Reading a Nanobody Interface on a Clostridial DUF2262 Domain

A phenylalanine, set in a loop just after a glutamate and a proline, is the most distinctive feature of the site studied here. It belongs to a DUF2262 domain-containing protein from Clostridia, and the binder facing it is a nanobody. All the structures and all the verdicts on binding below come out of computer models; none has been measured at the bench.

Target sequence: MANIIHHAKLGDLCHMKSPQSIHCWHGTITGCEQGFDIILASSNLDVADVDFIADIIQNWKYHEEKALEHIRVKLATQPELFNLSKETGKNASKLKDVPFDCPQFVFYEKQEWAIVFLENGLGVGEPFGVSVNFNGKALTGIYDLSDAEEIEDE
Starting binder sequence: QVQLQESGGGLVQAGGSLRLSCAASGTIFFDEWMGWYRQAPGKQREWVAGINYNDYTKYADFVKGRFTISRDNAKNTVFLQMNSLKPEDTAVYYCNRRSIRFGGEPDPWGKGTQVTVSS

Structure prediction before any mutation:
């Protein structure tokens, strides 16, 4: 059942519960169409670090820029993780603007969180996108969420 | 662990329609994408459509406009409505899901559901 919660620091949140007792609170970020979600295996929102979340979403553009620079480094150093050639990865890493877009912010307990870029100009991560995962301010990984293609022998 | 089961395939004449279903069991997290893929004989598996928990949808260029992905959260089920089917849509269709939190670790592929479009 979904309901609206008026949170002093996070604004209006749409609270939903799955049949398996996973809870999601969806909120908005001015200027960021996809907004944010807090996803917990608890009905108690205080399991998440609300002050940390508030700080991230208030400064979402800065954090998007940091995530994009992490992607730039990965494109330059390990382009095969995106199924890109070394040449394509290097060229993409030198662009003035790293071509990833439509950020979606997702938070878990404590300070675990991610930014998912739902769209990009490189055709990578289709259909699910590319995530940049963090704990606090520390990068924990960058992932192509759609690693599903296989080559099968005949 | 999540288990996915595809159904709804069959034989249909060109121009016809089918609705595929992907039922999920086990723990479902709100940070998951679910998607449809297909594999024709002698070809690589390719993505068809995806949907996230906030109903953001994406479609491969070759199927946009003819297919619609949707979700029923109450039943943990994802659907693919396929209209205006063409013989080149003949393939085994698979669903899969990815979680943001765990870096998109893949679930095992299921058996899929066969779609055959006759001319």
């Amino acid at each position: 059942m979904a309901n609206i919660i008026h949170h002093a620091k996070l604004g209006d949140l749409c609270h939903m519960k799955s049949p398996q007792s996973i809870h999601c609170w969806h909120g908005t970020i001015t200027g960021c169409e996809q907004g944010f979600d807090i996803i917990l295996a608890s009905s108690n929102l205080d399991v998440a670090d609300v002050d940390f979340i508030a700080d991230i979403i208030q400064n979402w553009k800065y954090h998007e820029e940091k995530a994009l620079e992490h992607i730039r480094v990965k494109l330059a150093t390990q382009p095969e993780l995106f199924n890109l050639s070394k040449e394509t990865g290097k060229n993409a890493s030198k662009l003035k603007d790293v071509p990833f877009d439509c950020p979606q912010f997702v938070f878990y307990e404590k300070q675990e969180w991610a930014i998912v870029f739902l769209e990009n100009g490189l055709g990578v991560g289709e259909p699910f996108g590319v995530s940049v995962n963090f704990n606090g301010k520390a990068l924990t990984g960058i992932y192509d969420l759609s690693d599903a293609e296989e080559i099968e022998d005949e | 662990q999540v288990q996915l089961q595809e159904s709804g395939g069959g034989l249909v004449q060109a121009g016809g329609s089918l609705r595929l279903s992907c039922a999920a069991s086990g723990t479902i997290f709100f940070d998951e994408w679910m998607g449809w893929y297909r594999q024709a004989p002698g070809k690589q598996r390719e993505w068809v459509a995806g949907i996230n928990y906030n109903d953001y949808t994406k479609y491969a260029d070759f199927v946009k406009g003819r297919f619609t992905i949707s979700r029923d959260n109450a039943k943990n089920t994802v659907f693919l409505q396929m209209n205006s089917l063409k013989p080149e849509d003949t393939a085994v269709y698979y669903c899969n899901r990815r979680s943001i939190r765990f870096g998109g670790e893949p679930d095992p592929w299921g058996k899929g559901t066969q779609v055959t479009v006759s001319s």

Residues are numbered sequentially along each chain, not by an antibody scheme. The phenylalanine is the target's Phe128. In the starting model it meets the binder's Trp33 from CDR1, Tyr37 from the framework and Arg98 from CDR3. Around it, the target offers two other kinds of surface. One is acidic: Glu119 and Glu126 near the binder's CDR2, and Glu109 and Glu112 near CDR3. The other is mixed, with Met16, Ile22, Cys24 and Ile39 lying close to Asp37 and Tyr108. The binder's Phe30 covers much of that patch, while its Tyr53 and Asn54 hydrogen-bond to Asp37. Each design below is compared with the incumbent, the best design so far, which at first is the starting binder.

Classify the joint effect of p.Gly35Asp and p.Asn54Lys on interface affinity: enhancing, neutral, or detrimental? In the incumbent, Gly35 in CDR1 only grazes the target's Phe128, and Asn54 in CDR2 hydrogen-bonds to the target's Asp37. Detrimental, the model predicts, and the incumbent stays. Lys54 does form a salt bridge with Asp37, but the binder's Trp33 loses its contacts with Leu118 and its hydrogen bond to the backbone of Phe128. A charged Asp35 beside a nonpolar ring may be part of the cost, though the two swaps are not separated.

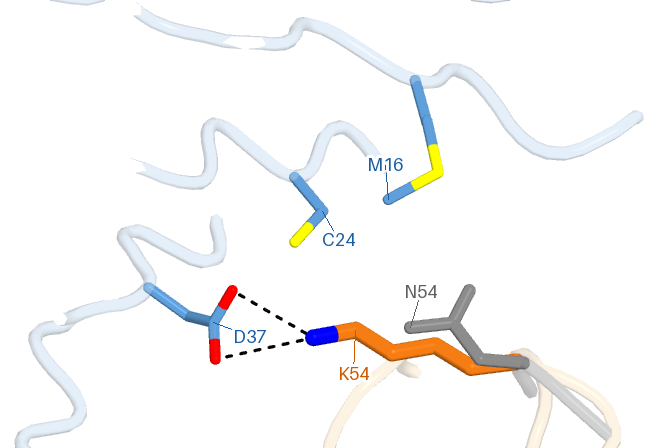
The swap p.Asn54Lys near the target's Met16, Cys24 and Asp37, with the old side chain in gray, the new one in orange and the target's residues in blue. Each close-up shows one of several predicted models, with close polar atoms joined by dashes; a bond that most other predictions lack is treated as absent in the text.

If p.Trp33Glu and p.Arg98Met go in together, does binding go down? Trp33 packs against the target's Leu118 and Phe128 and hydrogen-bonds to the backbone of Phe128. Arg98, in CDR3, packs against Phe128 and Leu145 and hydrogen-bonds to the backbone of Leu145. Yes, it is predicted to drop sharply, so the incumbent is unchanged. The model finds no dependable placement for this design, which leaves no new contacts to read. Putting a negative charge where an aromatic ring met Phe128 is a plausible contributor.

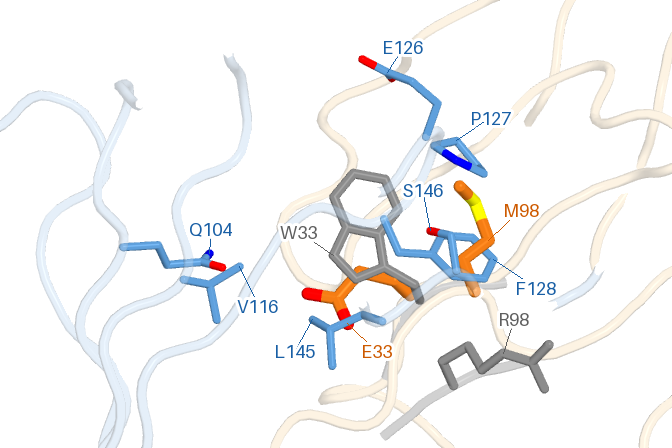
The swaps p.Trp33Glu and p.Arg98Met, shown with target residues including Glu126, Pro127, Phe128 and Leu145.

With p.Phe30Asp, p.Gly50Ser and p.Gly104Leu all in place, would the binder hold the target more firmly? Phe30 in CDR1 spreads over the target's Met16, Lys17, Ser18, Ile22, His23, Cys24 and Ile39. Gly50 in CDR2 lightly touches Pro127 and Phe128, and Gly104 in CDR3 lightly touches Leu145. No, far less firmly by prediction, and the incumbent remains. Again there is no trustworthy pose to interpret. Trading a large nonpolar side chain for a charged one at position 30 is the most drastic chemical change, but the trial cannot assign blame among the three.

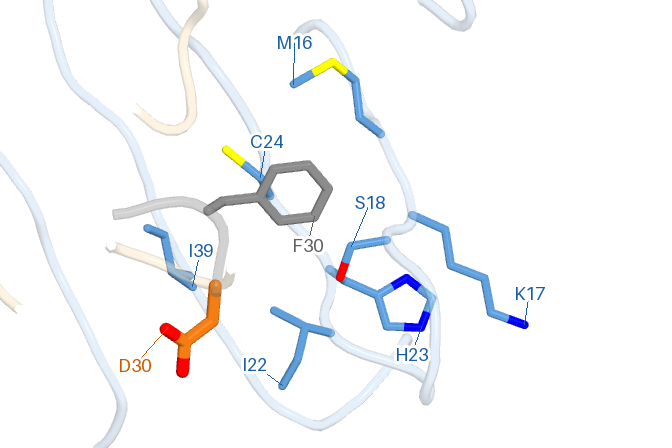
The swap p.Phe30Asp among the target's Met16, Lys17, Ser18, Ile22, His23, Cys24 and Ile39.

Rate p.Trp33Asn with p.Asp107Thr: helps, hurts, or neutral? Trp33 still has the contacts with the target's Leu118 and Phe128 described above, while Asp107, late in CDR3, has no steady contact with the target. Helps, according to the prediction, and both swaps carry forward into the new incumbent. Asn33 keeps only its packing on Phe128, and the binder's Lys58 loses a hydrogen bond to the backbone of Pro127. The contact list therefore does not explain the gain. A smaller, neutral side chain may simply be easier to accommodate here.

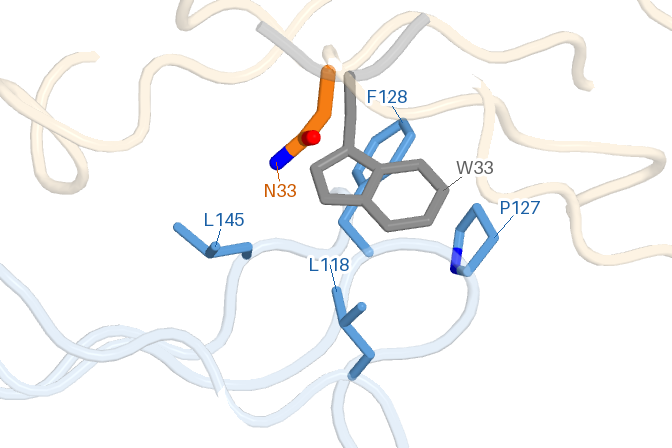
The swap p.Trp33Asn near the target's Leu118, Pro127, Phe128 and Leu145.

Where does the variant with p.Thr27Tyr and p.Asn52Ser stand relative to the incumbent in binding the target? Thr27 in CDR1 lightly touches the target's Gln20, and Asn52 in CDR2 lightly touches Gln104 and Leu118. It is predicted to stand behind, so neither swap is kept. Tyr27 packs more fully against Gln20, but Ser52 has no steady contact, and the neighboring Asn54 loses its hydrogen bond to the target's Asp37. That lost polar contact may outweigh the added packing.

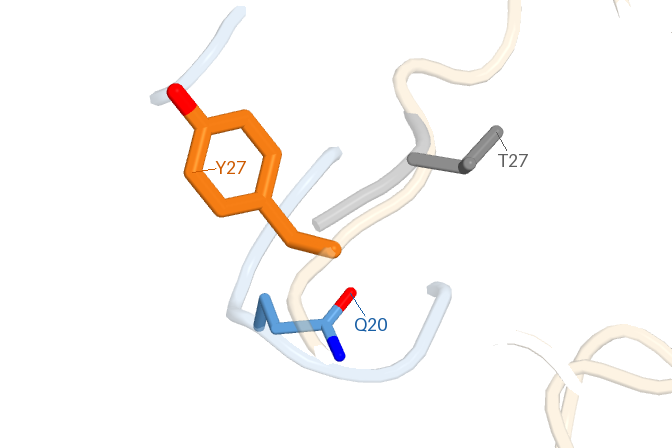
The swap p.Thr27Tyr beside the target's Gln20.

Classify p.Gly26Gln plus p.Tyr56His: enhancing, neutral, or detrimental to affinity? Gly26 in CDR1 grazes the target's Gln20. Tyr56 in CDR2 packs on Gln34, Leu118 and Glu119 and hydrogen-bonds to Glu119. Detrimental, the model predicts, and the incumbent stays. Neither new side chain keeps a steady contact. Elsewhere the binder's Arg45 gains a salt bridge with Glu150, yet Asn54 again loses its hydrogen bond to Asp37. Histidine's smaller ring may not replace tyrosine's reach, though Gly26 changed too.

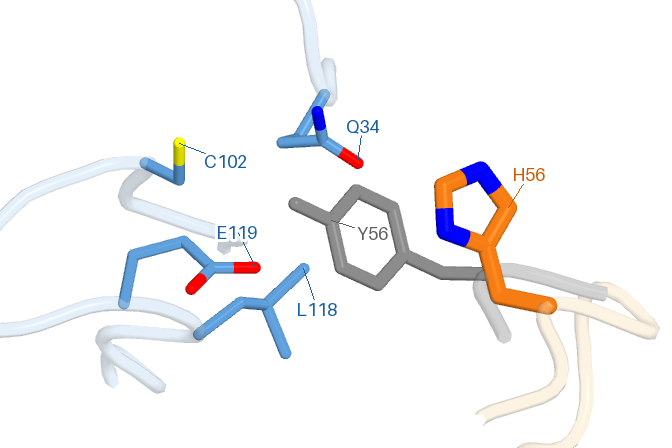
The swap p.Tyr56His near the target's Gln34, Cys102, Leu118 and Glu119.

If p.Asp31Leu is introduced alone, does binding go down? Asp31 in CDR1 hydrogen-bonds to the target's Tyr108 and packs against it. No, it is predicted to go up, and Leu31 joins the incumbent. The leucine leaves Tyr108 and packs on the target's Ile22 as the whole pose shifts. Tyr56 and Phe102 of the binder gain contacts with Cys102 and Tyr143. Nonpolar packing against Ile22 is a likely part of the benefit, since this swap stands by itself.

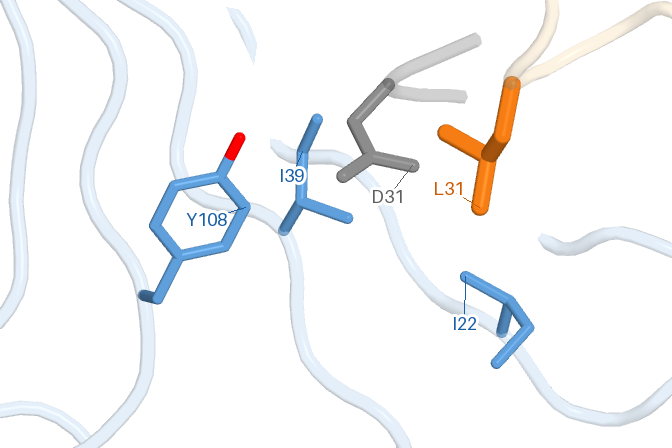
The swap p.Asp31Leu near the target's Ile22, Ile39 and Tyr108.

With p.Arg101Ala, would the binder hold on more firmly? Arg101 in CDR3 packs on the target's Tyr108 and forms a salt bridge with Glu112, while its backbone hydrogen-bonds to Asn133. No, less firmly by prediction, and the incumbent keeps its arginine. Ala101 has no steady contact with the target, and the pose shifts. Losing a positive charge that faces an acidic residue is the likely reason.

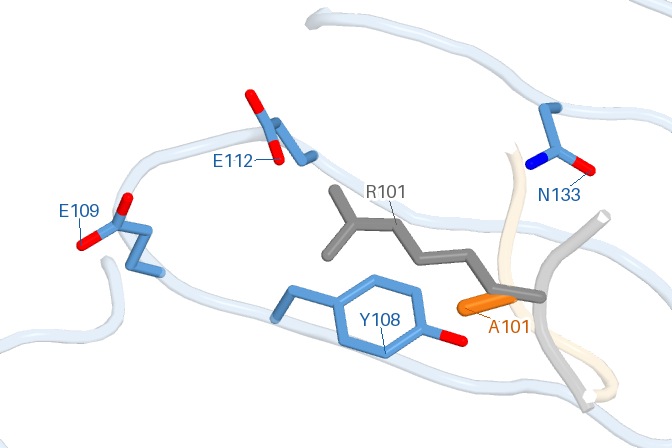
The swap p.Arg101Ala near the target's Tyr108, Glu109, Glu112 and Asn133.

Rate p.Ser99Ala with p.Pro106Asp: helps, hurts, or neutral? Both sit in CDR3. Ser99 lightly touches the target's Leu145, and Pro106 has no steady contact. Hurts, in the model's estimate, so neither swap is kept. Ala99 touches nothing steadily and Asp106 only brushes Ala148, while the backbone of the binder's Ile28 gains a hydrogen bond to Gln20. These small changes do not account for the result.

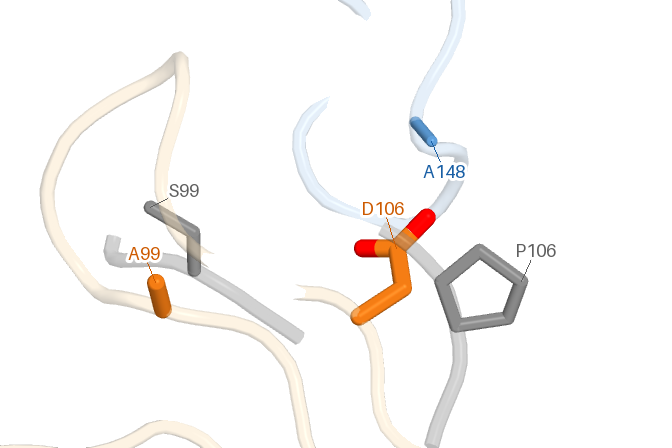
The swaps p.Ser99Ala and p.Pro106Asp, with the target's Ala148 drawn.

Where does the variant with p.Phe30Ile and p.Gly103Ser stand against the incumbent? Phe30 now packs on the target's Met16 and Ser18, and Gly103 in CDR3 lightly touches Asp144, Leu145 and Asp147. It is predicted to stand about level, so the incumbent is retained. Ile30 packs on Ser18 and Pro19, and Ser103 has no steady contact. One nonpolar side chain standing in for another may be why little changes.

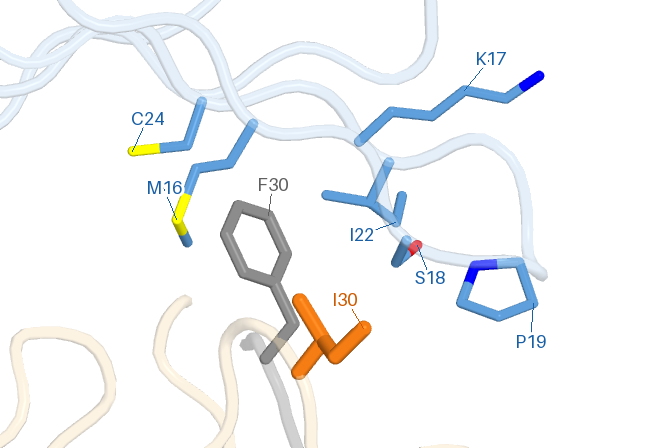
The swap p.Phe30Ile near the target's Met16, Lys17, Ser18, Pro19, Ile22 and Cys24.

Classify the combination p.Leu31Tyr, p.Arg101Ile and p.Phe102Ser: enhancing, neutral, or detrimental? Leu31 packs on the target's Ile22. Arg101 packs on Tyr108, pairs with Glu112 and reaches Asn133 through its backbone. Phe102 packs on Tyr143. Detrimental, by prediction, and all three swaps are dropped. Tyr31 gains a great deal, packing on Met16, Lys17, Ser18, Ile22 and Cys24 and hydrogen-bonding to the backbone of Met16 and Lys17. Ile101 only brushes Ile22, and Ser102 loses steady contact. The missing arginine charge may outweigh the tyrosine's gains, in keeping with the alanine swap at 101.

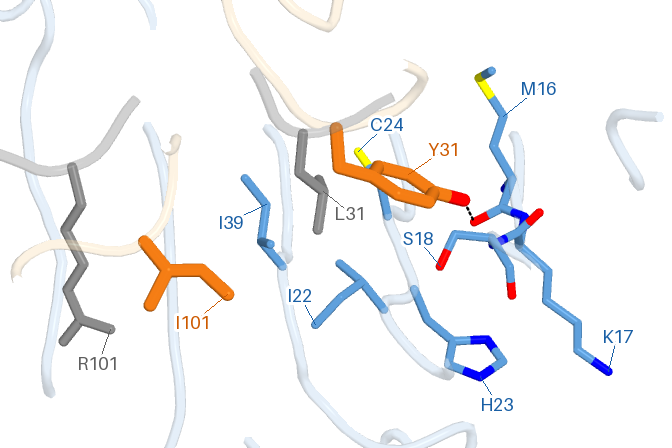
The swaps p.Leu31Tyr and p.Arg101Ile, with target residues including Met16, Lys17, Ile22, Cys24 and Ile39.

If p.Pro106Asp is introduced by itself, does binding go down? Pro106 has no steady contact with the target. No, it is predicted to hold about steady, and the incumbent remains. Asp106 merely brushes the target's Ala148, so there is little contact to gain or lose. Set beside the earlier pair, this suggests that p.Ser99Ala accounts for most of that pair's deficit in that context.

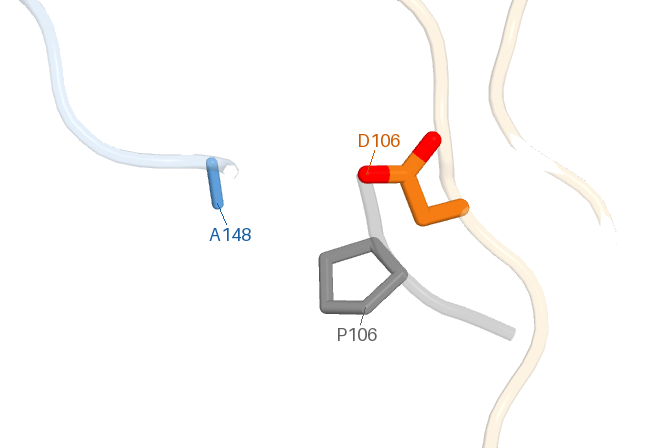
The swap p.Pro106Asp near the target's Ala148.

With p.Gly35Glu and p.Tyr56Phe, would the binder hold the target more firmly? Gly35 grazes the target's Phe128. Tyr56 packs on Gln34, Cys102, Leu118 and Glu119 and hydrogen-bonds to Glu119. No, much less firmly by prediction, and neither swap is kept. Glu35 lightly touches Pro127, Phe128 and Ser146, while Phe56 packs only on Leu118. Phenylalanine lacks the hydroxyl of tyrosine, which fits the lost hydrogen bond, but the added charge at 35 may matter as well.

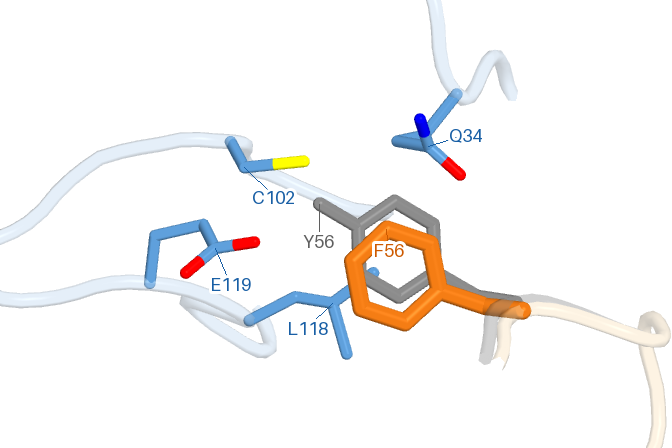
The swap p.Tyr56Phe near the target's Gln34, Cys102, Leu118 and Glu119.

Rate p.Phe102Ile: helps, hurts, or neutral? Phe102 in CDR3 packs on the target's Tyr143. Neutral, the model predicts, and the incumbent keeps phenylalanine. Ile102 still packs on Tyr143, although the binder's Tyr56 loses its contact with Cys102. Either nonpolar side chain seems able to fill this place.

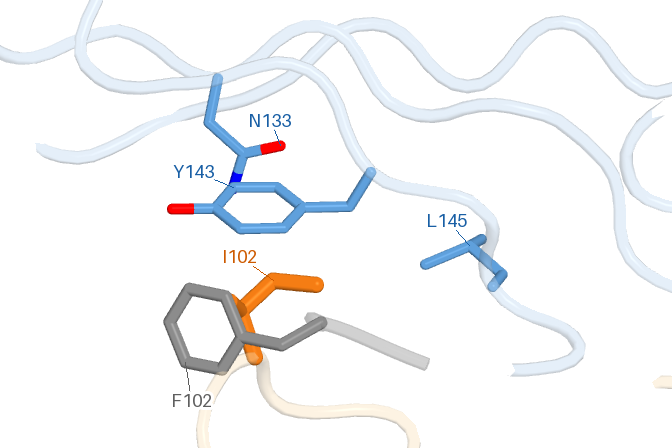
The swap p.Phe102Ile near the target's Asn133, Tyr143 and Leu145.

Where does the variant with p.Lys58Asn and p.Gly104Tyr stand relative to the incumbent? Lys58 in CDR2 forms salt bridges with the target's Glu119 and Glu126, packs on Glu119 and Pro127, and hydrogen-bonds to the backbone of Leu118. Gly104 lightly touches Asp147 and Ala148. It is predicted to stand behind, and both swaps are set aside. Asn58 keeps packing on Pro127 and hydrogen-bonds to its backbone, but both salt bridges are gone. Tyr104 makes no steady contact. Loss of the positive charge is a likely factor, with Tyr104 not excluded.

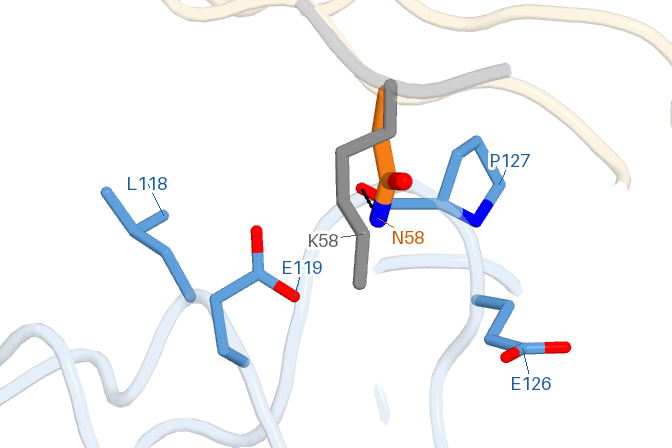
The swap p.Lys58Asn near the target's Leu118, Glu119, Glu126 and Pro127.

Classify p.Ser99Ala, p.Gly103Pro and p.Gly104Leu together: enhancing, neutral, or detrimental? Ser99 lightly touches the target's Leu145, Gly103 lightly touches Asp144, Leu145 and Asp147, and Gly104 lightly touches Asp147 and Ala148. Enhancing, by prediction, and all three enter the incumbent. Ala99 and Pro103 make no steady contact, but Leu104 packs on Leu145. The binder's Arg101 also gains packing on Ile22 and Ile39, and Phe102 on Tyr108. Nonpolar contact between Leu104 and Leu145 may help, though the three swaps are not separated.

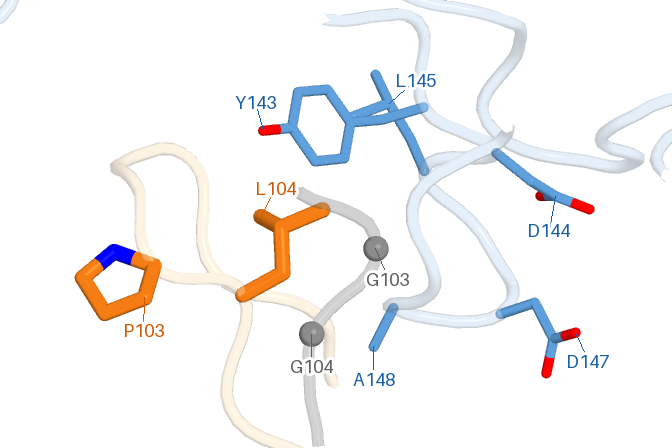
The swaps p.Gly103Pro and p.Gly104Leu near the target's Tyr143, Asp144, Leu145, Asp147 and Ala148.

If p.Leu31Glu and p.Tyr53Arg are introduced together, does binding go down? Leu31 packs on the target's Ile22 and Cys24. Tyr53 in CDR2 packs on Cys24, Asp37 and Ile39 and hydrogen-bonds to Asp37 and Gln104. Yes, it is predicted to drop, and the incumbent stands. Arg53 gains a salt bridge with Asp37, and Glu31 packs on Ile39, but the pose shifts and the binder's Ile28 and Ile100 lose packing. A charged residue replacing leucine beside nonpolar Ile22 is a plausible cost, though the pair cannot be split.

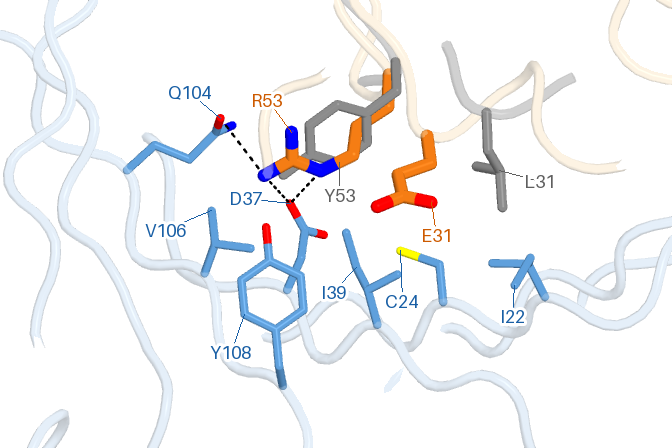
The swaps p.Leu31Glu and p.Tyr53Arg, with target residues including Ile22, Cys24, Asp37, Ile39 and Gln104.

The overall best is therefore the starting binder carrying p.Asp31Leu, p.Trp33Asn, p.Ser99Ala, p.Gly103Pro, p.Gly104Leu and p.Asp107Thr. It is predicted to bind far better than the start, with a confidently modelled interface.

Final binder sequence: QVQLQESGGGLVQAGGSLRLSCAASGTIFFLENMGWYRQAPGKQREWVAGINYNDYTKYADFVKGRFTISRDNAKNTVFLQMNSLKPEDTAVYYCNRRAIRFPLEPTPWGKGTQVTVSS

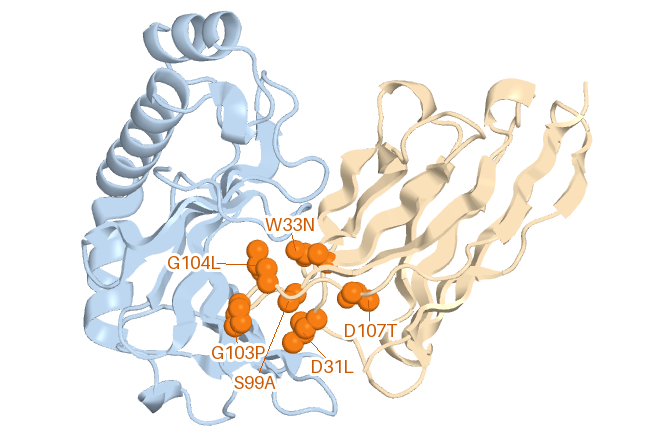
The whole final complex, with the target in pale blue, the binder in pale orange and the side chains that differ from the start as orange spheres.

What does this target want from a binder? The predictions favor a nonpolar residue at binder position 31, facing the target's Ile22 and Cys24; leucine does well there alone, while tyrosine and glutamate appear only in weaker combinations. They favor arginine at 101, near Glu109 and Glu112, and probably lysine at 58, near Glu119 and Glu126. Tyrosine at 56 looks worth keeping for Leu118 and Glu119, since both replacements sit in weaker pairs. At 53 and 54, tyrosine and asparagine serve Asp37 well; a new salt bridge there does not rescue either combination that has one.

Positions 30 and 102 appear to need nonpolar bulk, and isoleucine is tolerated at both, though at 30 it was tried only alongside another swap. Asparagine at 33 and leucine at 104 belong to favored combinations, so their own shares remain uncertain. Alanine at 99 seems to depend on its surroundings, and position 106 matters little. The main things to avoid are acidic side chains at 33 and 35, near Phe128, and at 30 and 31, near the nonpolar patch. Most of those warnings come from combined swaps, but p.Asp31Leu supports the last one on its own.